Our target is a nicotinamidase-related amidase from Actinomycetes, with this sequence: MTTALILIDLQEWVVERYAPDGGTAAARAAERARRSFRRSGDLVVHVRHLALDGSDGGPGSATTRFVDEVTVEDGEPVVDKYDRSAFAGTALHDTLRAHAVDDVVLAGLVTEGGIASTAVDALRLGYEVSVLLPAIAANTPEGHRRTLDDLRDRGVTLRA

We start from this minibinder of 64 residues: MPKPFEEYSEEDKRVLERLARRLVRARRGEEDPEDAERLVRYRLKEQFGEAGERFNLKEVMALL

Structure prediction before any mutation:
């Protein structure tokens, strides 16, 4: 069994716009998870969302960068996405298969958006899927709860 | 099965094998059988649409 940690959209513009209350705490938990995965020799992938309409501040904007709480080290691929799911239109699936990954652990922003959409795609692609609860943040508390209930019903493991 | 296992995509094959493992664990008492079957049927419908309703769960377990 080979596991990868997928860190979704832990970026300044995403925190500011969609997760201002919980995004920084989620990023700190994600950084702790990143270090643990690297110690175990497991793959860590960083996903960066780039908005085609410029709402992220535009190409090269400071706000598109990952938050200071999260480190990107050598050997940790960065995948740029333009849709909600980290799999849609990206090399994520190919990257995971090249590393013989069978199980994915999702962290990042936001529960209702990129986390949910990526989890559903990962299940369809045949991965075992876990979500690391301390390392995600939602746009709303109600959206967080409803989304997690739905993911659990689909067979996603919710990890404390 | 709606079609021969070997004709499914690699992704669909992985999904079917994981669902088969869940059913086998439930038969061994490691999971509630009714909960496992409900989840598997939900996942088959989501993965394969209407064809998902035509899977025989005994045949799915036999993949292992």
């Amino acid at each position: 069994m080979t596991t990868a940690l997928i860190l979704i959209d832990l970026q300044e513009w995403v925190v500011e716009r969609y997760a201002p209350d919980g995004g920084t705490a989620a990023a700190r938990a994600a950084e702790r998870a990143r270090r643990s995965f690297r110690r175990s020799g497991d793959l860590v992938v960083h996903v960066r969302h780039l908005a085609l309409d410029g709402s992220d501040g535009g190409p090269g904007s400071a706000t598109t960068r990952f938050v200071d709480e999260v480190t990107v080290e050598d050997g940790e691929p960065v995948v740029d996405k333009y849709d909600r799911s980290a799999f849609a239109g990206t090399a994520l699936h190919d990257t995971l298969r090249a590393h013989a990954v069978d199980d994915v652990v999702l962290a990042g922003l936001v529960t209702e958006g990129g986390i949910a959409s990526t989890a559903v795609d990962a299940l369809r692609l045949g991965y075992e899927v876990s979500v690391l609860l301390p390392a995600i943040a939602a746009n709303t508390p109600e959206g967080h709860r409803r989304t997690l209930d739905d993911l659990r019903d689909r067979g996603v493991t919710l990890r404390a | 099965m709606p079609k021969p296992f070997e004709e499914y995509s690699e992704e669909d094959k992985r999904v079917l094998e994981r669902l088969a493992r869940r059913l086998v664990r439930a038969r061994r008492g490691e999971e509630d059988p009714e909960d496992a079957e409900r989840l598997v049927r939900y996942r088959l419908k989501e993965q394969f649409g209407e064809a998902g309703e035509r899977f025989n769960l005994k045949e799915v377990m036999a993949l292992l």

The site on the target takes in a helix end and loop from Ala122 to Tyr127, the strand residue Glu128, and another helix end around Arg154 and Gly155. His93, Arg97 and Asp102 also belong to it. The binder faces this surface with its first and second helices.

Everything we say about structure and binding comes from computed predictions rather than measurements. Each round makes a mutation in the current lead, the best design so far, and we keep it only if the prediction improves.

## Round 1: Val15Asn

We begin on the binder's first helix, where Val15 lightly brushes target residues Leu123 to Gly126. With asparagine here, the design is predicted to bind worse. The variant cannot be placed reliably on the target, but a polar amide may be costly to bury without a partner.

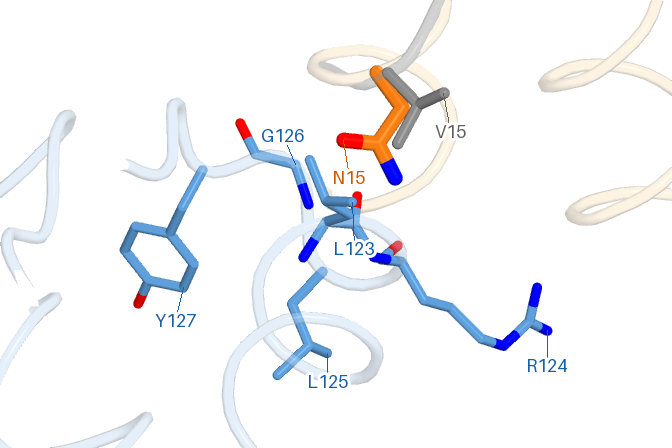
Val15Asn is overlaid on the earlier design's pose near target Leu123 to Tyr127, with the old side chain gray, the new one orange and target residues blue. The close-ups each come from a single predicted structure, whose polar contacts are dashed; the description keeps to bonds found in a majority of the models.

## Round 2: Arg14Lys

Next door, binder Arg14 hydrogen bonds to the target's Leu125 backbone and rests against Gly126, close to the like-charged Arg97. The lysine variant is predicted to bind more weakly, and its position is uncertain. Since the charge is preserved, arginine's broad, hydrogen-bonding guanidinium group probably matters.

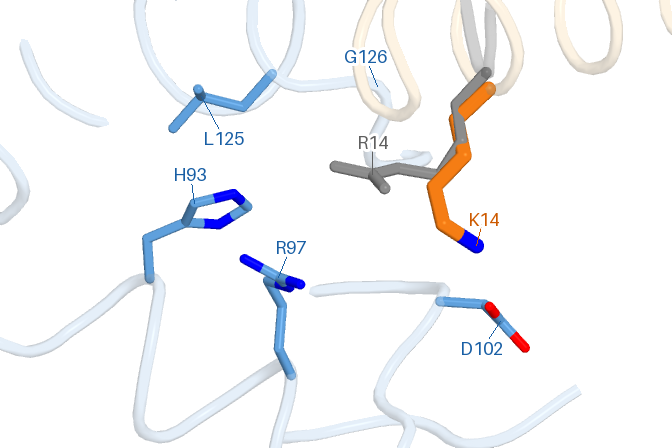
Arg14Lys is shown with target Arg97, Asp102, Leu125 and Gly126.

## Round 3: Glu46Asp

On the second helix, binder Glu46 forms a salt bridge with target Arg154. Shorten it to aspartate, and the design is predicted to bind worse. We have no dependable structure, though the shorter acid may struggle to reach its partner.

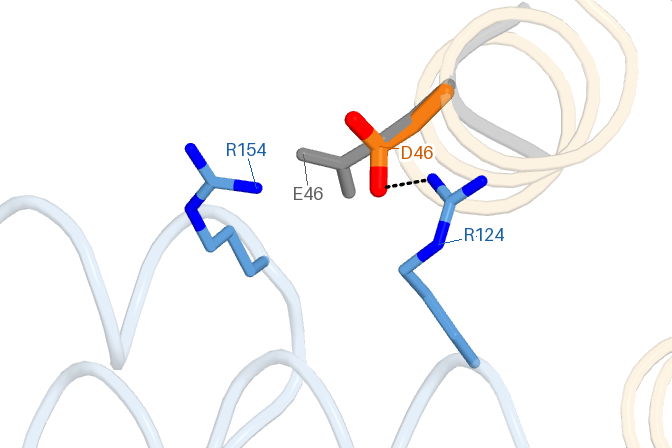
Glu46Asp is shown with target Arg124 and Arg154.

## Round 4: Gln47Arg

Binder Gln47 lies against target Arg124, and each hydrogen bonds to the other's backbone. The arginine version is predicted to bind more weakly. Its contacts are unresolved, but a longer, positive side chain plausibly fits poorly beside a target arginine.

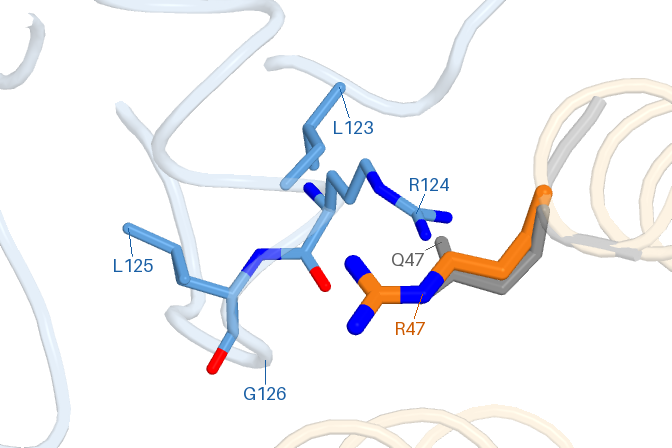
Gln47Arg is overlaid on the earlier pose beside target Leu123 to Gly126.

## Round 5: Tyr42Arg

Tyr42, also on the binder's second helix, leans on target Arg154. Arginine in its place gives a design predicted to bind worse, with no clear docking arrangement. An aromatic ring is a good neighbor for arginine, whereas another positive charge would likely repel it.

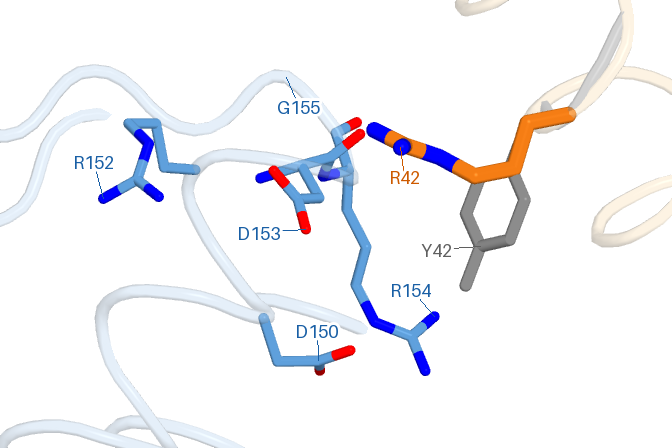
Tyr42Arg is overlaid on the earlier pose near target Arg152 to Gly155.

## Round 6: Glu46His

We return to binder Glu46 and its salt bridge to target Arg154, now trying histidine. This variant is predicted to bind more weakly and cannot be positioned with confidence. Together with aspartate, it suggests that the position needs both negative charge and reach.

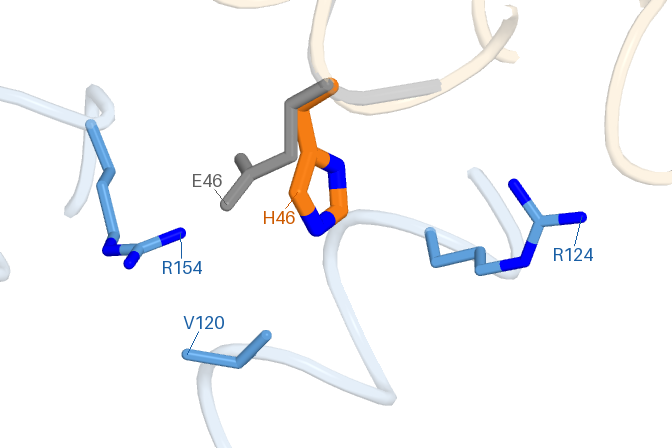
Glu46His is overlaid on the earlier pose with target Val120, Arg124 and Arg154.

## Round 7: Glu11His

On the first helix, binder Glu11 hydrogen bonds to target His93 and touches Leu125. With histidine, the binder is predicted to bind worse, so the starting design remains the current lead. The modelled complex is unreliable, but perhaps the ring cannot reproduce glutamate's hydrogen bond.

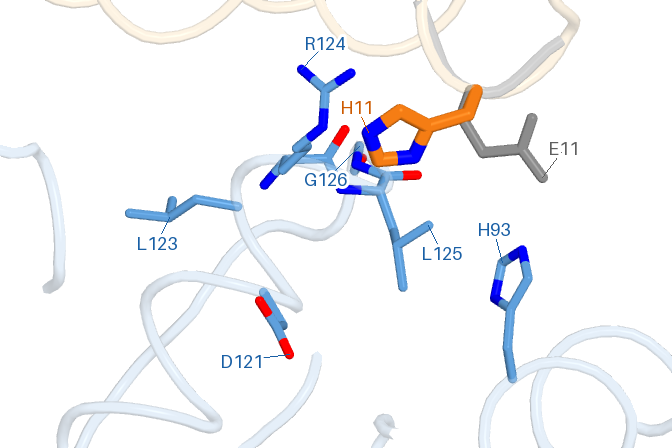
Glu11His is overlaid on the earlier pose near target His93 and Leu125.

## Round 8: Leu39Ile

Binder Leu39, on the second helix, sits against target Arg154 and Gly155. We swap in its isomer, isoleucine. The design is predicted to bind far more tightly and becomes the current lead.

Ile39 itself keeps only the Gly155 contact. Look elsewhere, though: binder Arg22 gains a hydrogen bond to the Gly155 backbone, and binder Arg38 gains a salt bridge with target Asp153. Moving the side chain's branch point may let both helices settle more favorably.

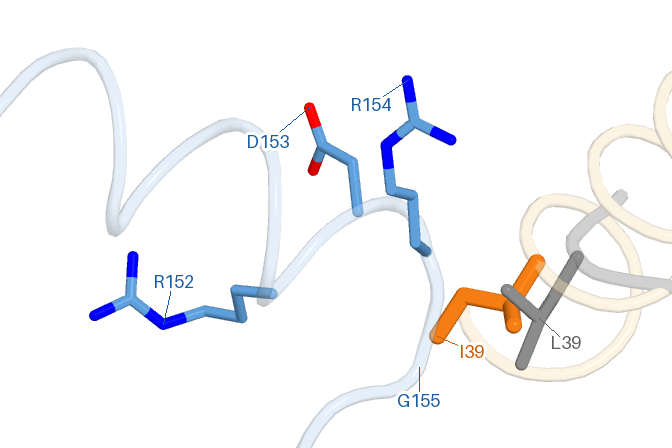
Leu39Ile is shown with target Arg152 to Gly155.

## Round 9: Arg25Ile

Arg25, on the binder's first helix, only grazes target Glu128. Put isoleucine there, and the design is predicted to bind far worse. Ile25 makes no lasting contact with the target. The contacts do not explain so large an effect, although losing positive charge near Glu128 may contribute.

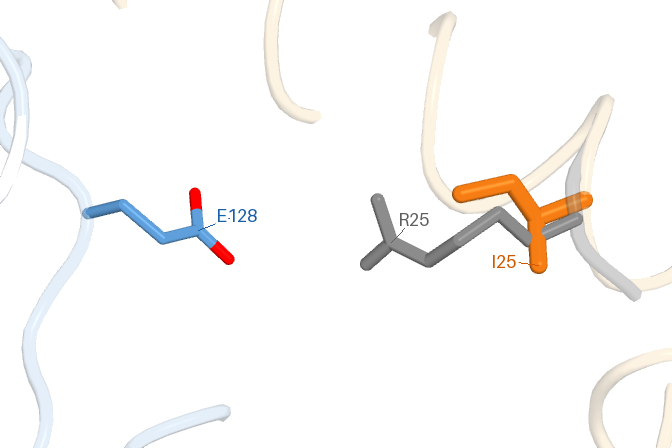
Arg25Ile is shown with target Glu128.

## Round 10: Gln47Phe

In the current lead, Gln47 still rests on target Arg124 and hydrogen bonds to its backbone. The phenylalanine variant is predicted to bind far more weakly. No trustworthy arrangement emerges, but a bulky ring unable to make that bond is a likely cause.

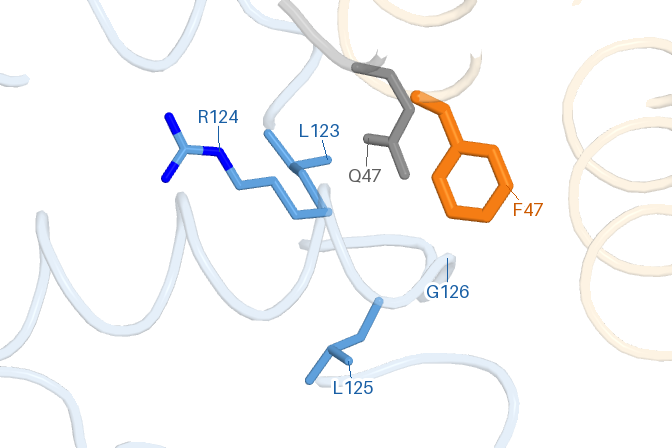
Gln47Phe is shown with target Leu123 to Gly126.

## Round 11: Arg43Asn

From the second helix, binder Arg43 hydrogen bonds to the target's Leu123 backbone and touches both Leu123 and Arg154. With asparagine, the design is predicted to bind far better, and we carry this mutation forward alongside Leu39Ile.

Asn43 bonds to the backbone of target Arg154 instead. Meanwhile, binder Arg18 takes over at Leu123, touching it and bonding to its backbone. It gives up its salt bridge with target Asp103 and its bonds to the Asp102 and Gly126 backbones. The shorter residue at 43 seems to make room for this exchange, and may also ease repulsion near Arg154.

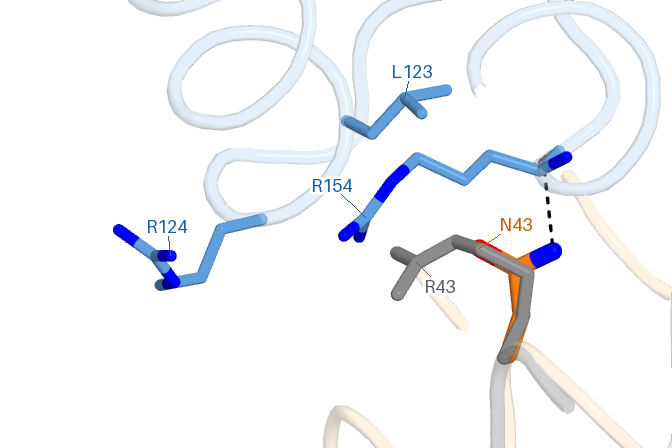
Arg43Asn is shown with target Leu123, Arg124 and Arg154.

## Round 12: Arg25Lys

In the current lead, binder Arg25 now forms a salt bridge with target Glu128. The lysine version is predicted to bind about as well, so we keep arginine. Lys25 has no persistent target contact, which suggests that the bridge is dispensable. A positive or simply polar residue may suffice, though the isoleucine comparison comes from an earlier lead.

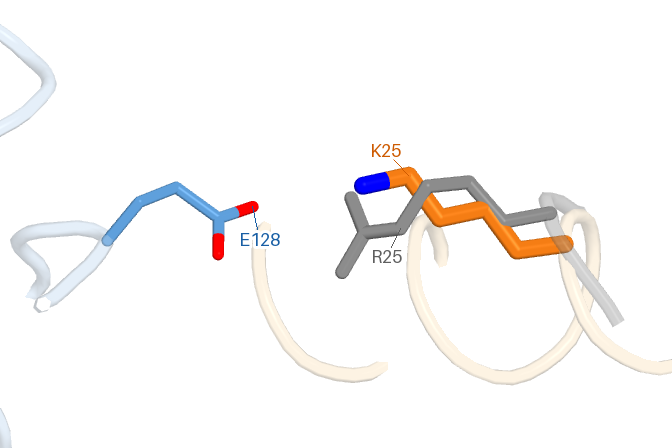
Arg25Lys is shown with target Glu128.

## Round 13: Gln47Trp

Now tryptophan replaces binder Gln47, which touches target Arg124 and bonds to its backbone. The resulting design is predicted to bind far worse.

Trp47 lies against target Leu123 and Arg124 but lacks the hydrogen bond, and binder Arg14 loses its packing against target Arg97 and Gly126. All three replacements suggest that glutamine's size and amide suit this spot.

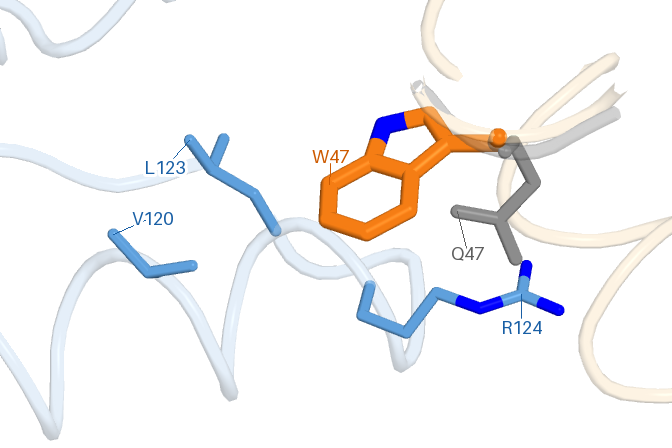
Gln47Trp is shown with target Val120, Leu123 and Arg124.

## Round 14: Asn43Gln

Binder Asn43 hydrogen bonds to the target's Arg154 backbone. Lengthen it by one carbon, and the design is predicted to bind more weakly.

Gln43 keeps that bond and adds packing against Arg154, but binder Arg14 loses a salt bridge that it makes with target Asp102 in the current lead. As with arginine here, extra length may shift how the binder sits.

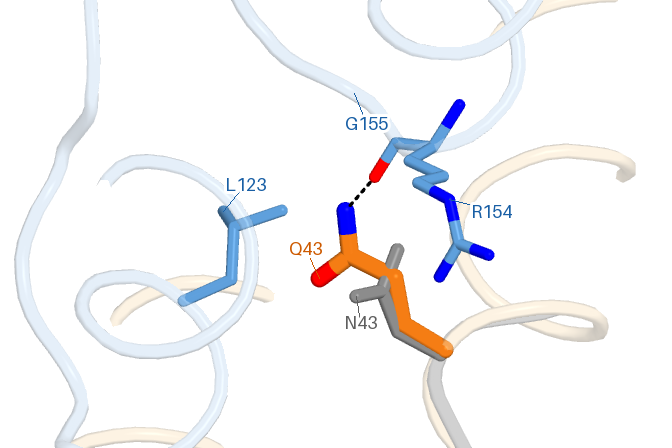
Asn43Gln is shown with target Leu123, Arg154 and Gly155.

## Round 15: Arg14Trp

Besides pairing with target Asp102, binder Arg14 bonds to the Leu125 backbone and touches Arg97 and Gly126. With tryptophan, the design is predicted to bind far more weakly. Only the Arg97 contact survives. Removing the like charge beside Arg97 apparently cannot make up for the lost polar interactions.

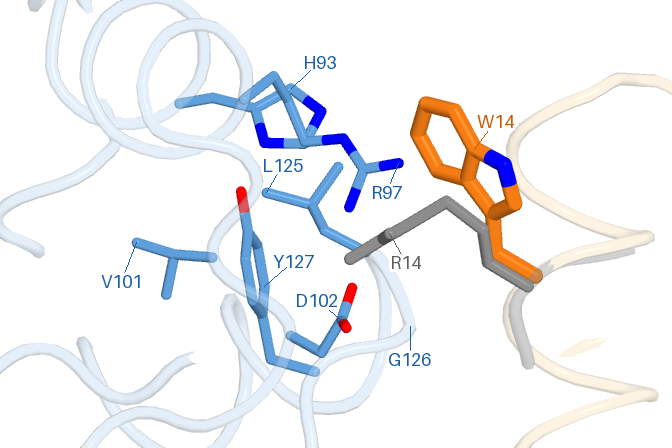
Arg14Trp is shown with target Arg97, Asp102, Leu125 and Gly126.

## Round 16: Asp35Arg

Asp35, on the binder's second helix, has no consistent contact with the target. Reverse its charge with arginine, and the design is predicted to bind about equally well, so the current lead stands. Arg35 hydrogen bonds to the backbone of target Arg152 but also approaches its positive charge, and the two effects may cancel.

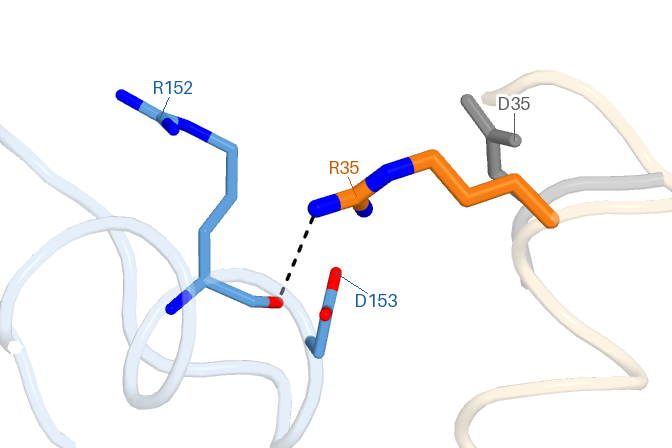
Asp35Arg is shown with target Arg152 and Asp153.

## What this target wants

The best design is Leu39Ile/Arg43Asn, predicted to bind far more tightly than the start, with a confidently modelled interface. Here is its sequence: MPKPFEEYSEEDKRVLERLARRLVRARRGEEDPEDAERIVRYNLKEQFGEAGERFNLKEVMALL

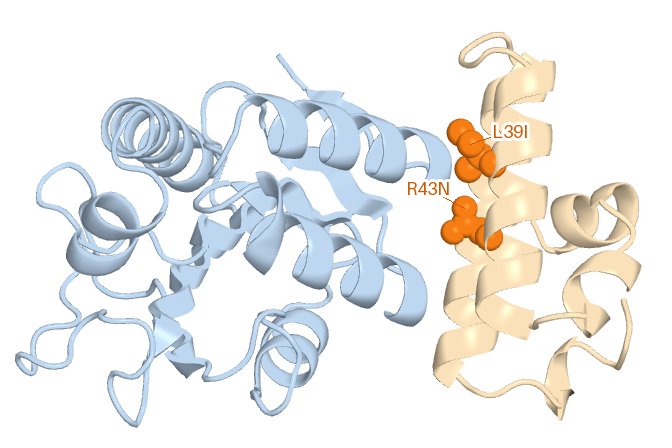
The whole final complex shows the target in pale blue, the binder in pale orange and the Leu39Ile/Arg43Asn side chains as orange spheres.

On the binder's first helix, the predictions favor arginines that meet the target's exposed backbone and acidic residues. Arg14 is the clearest case, preferred over both lysine and tryptophan. Arg18, Arg21 and Arg22 make related contacts, though we never varied them. Glutamate is favored at 11 and nonpolar valine at 15, each against a single alternative, while 25 accepts arginine or lysine.

On the second helix, the predictions favor a close fit around target Arg124, Arg154 and Gly155. That means isoleucine at binder position 39, aromatic tyrosine at 42, the short amide of asparagine at 43, the long acid of glutamate at 46 and glutamine's amide at 47. Binder Arg38 adds a modelled salt bridge, and position 35 tolerates either charge.

The predictions disfavor arginine at 42, 43 or 47, where it faces the target's own arginines, as well as isoleucine at 25. They also argue strongly against trading the hydrogen bonds to the target's backbone at 14 and 47 for aromatic bulk.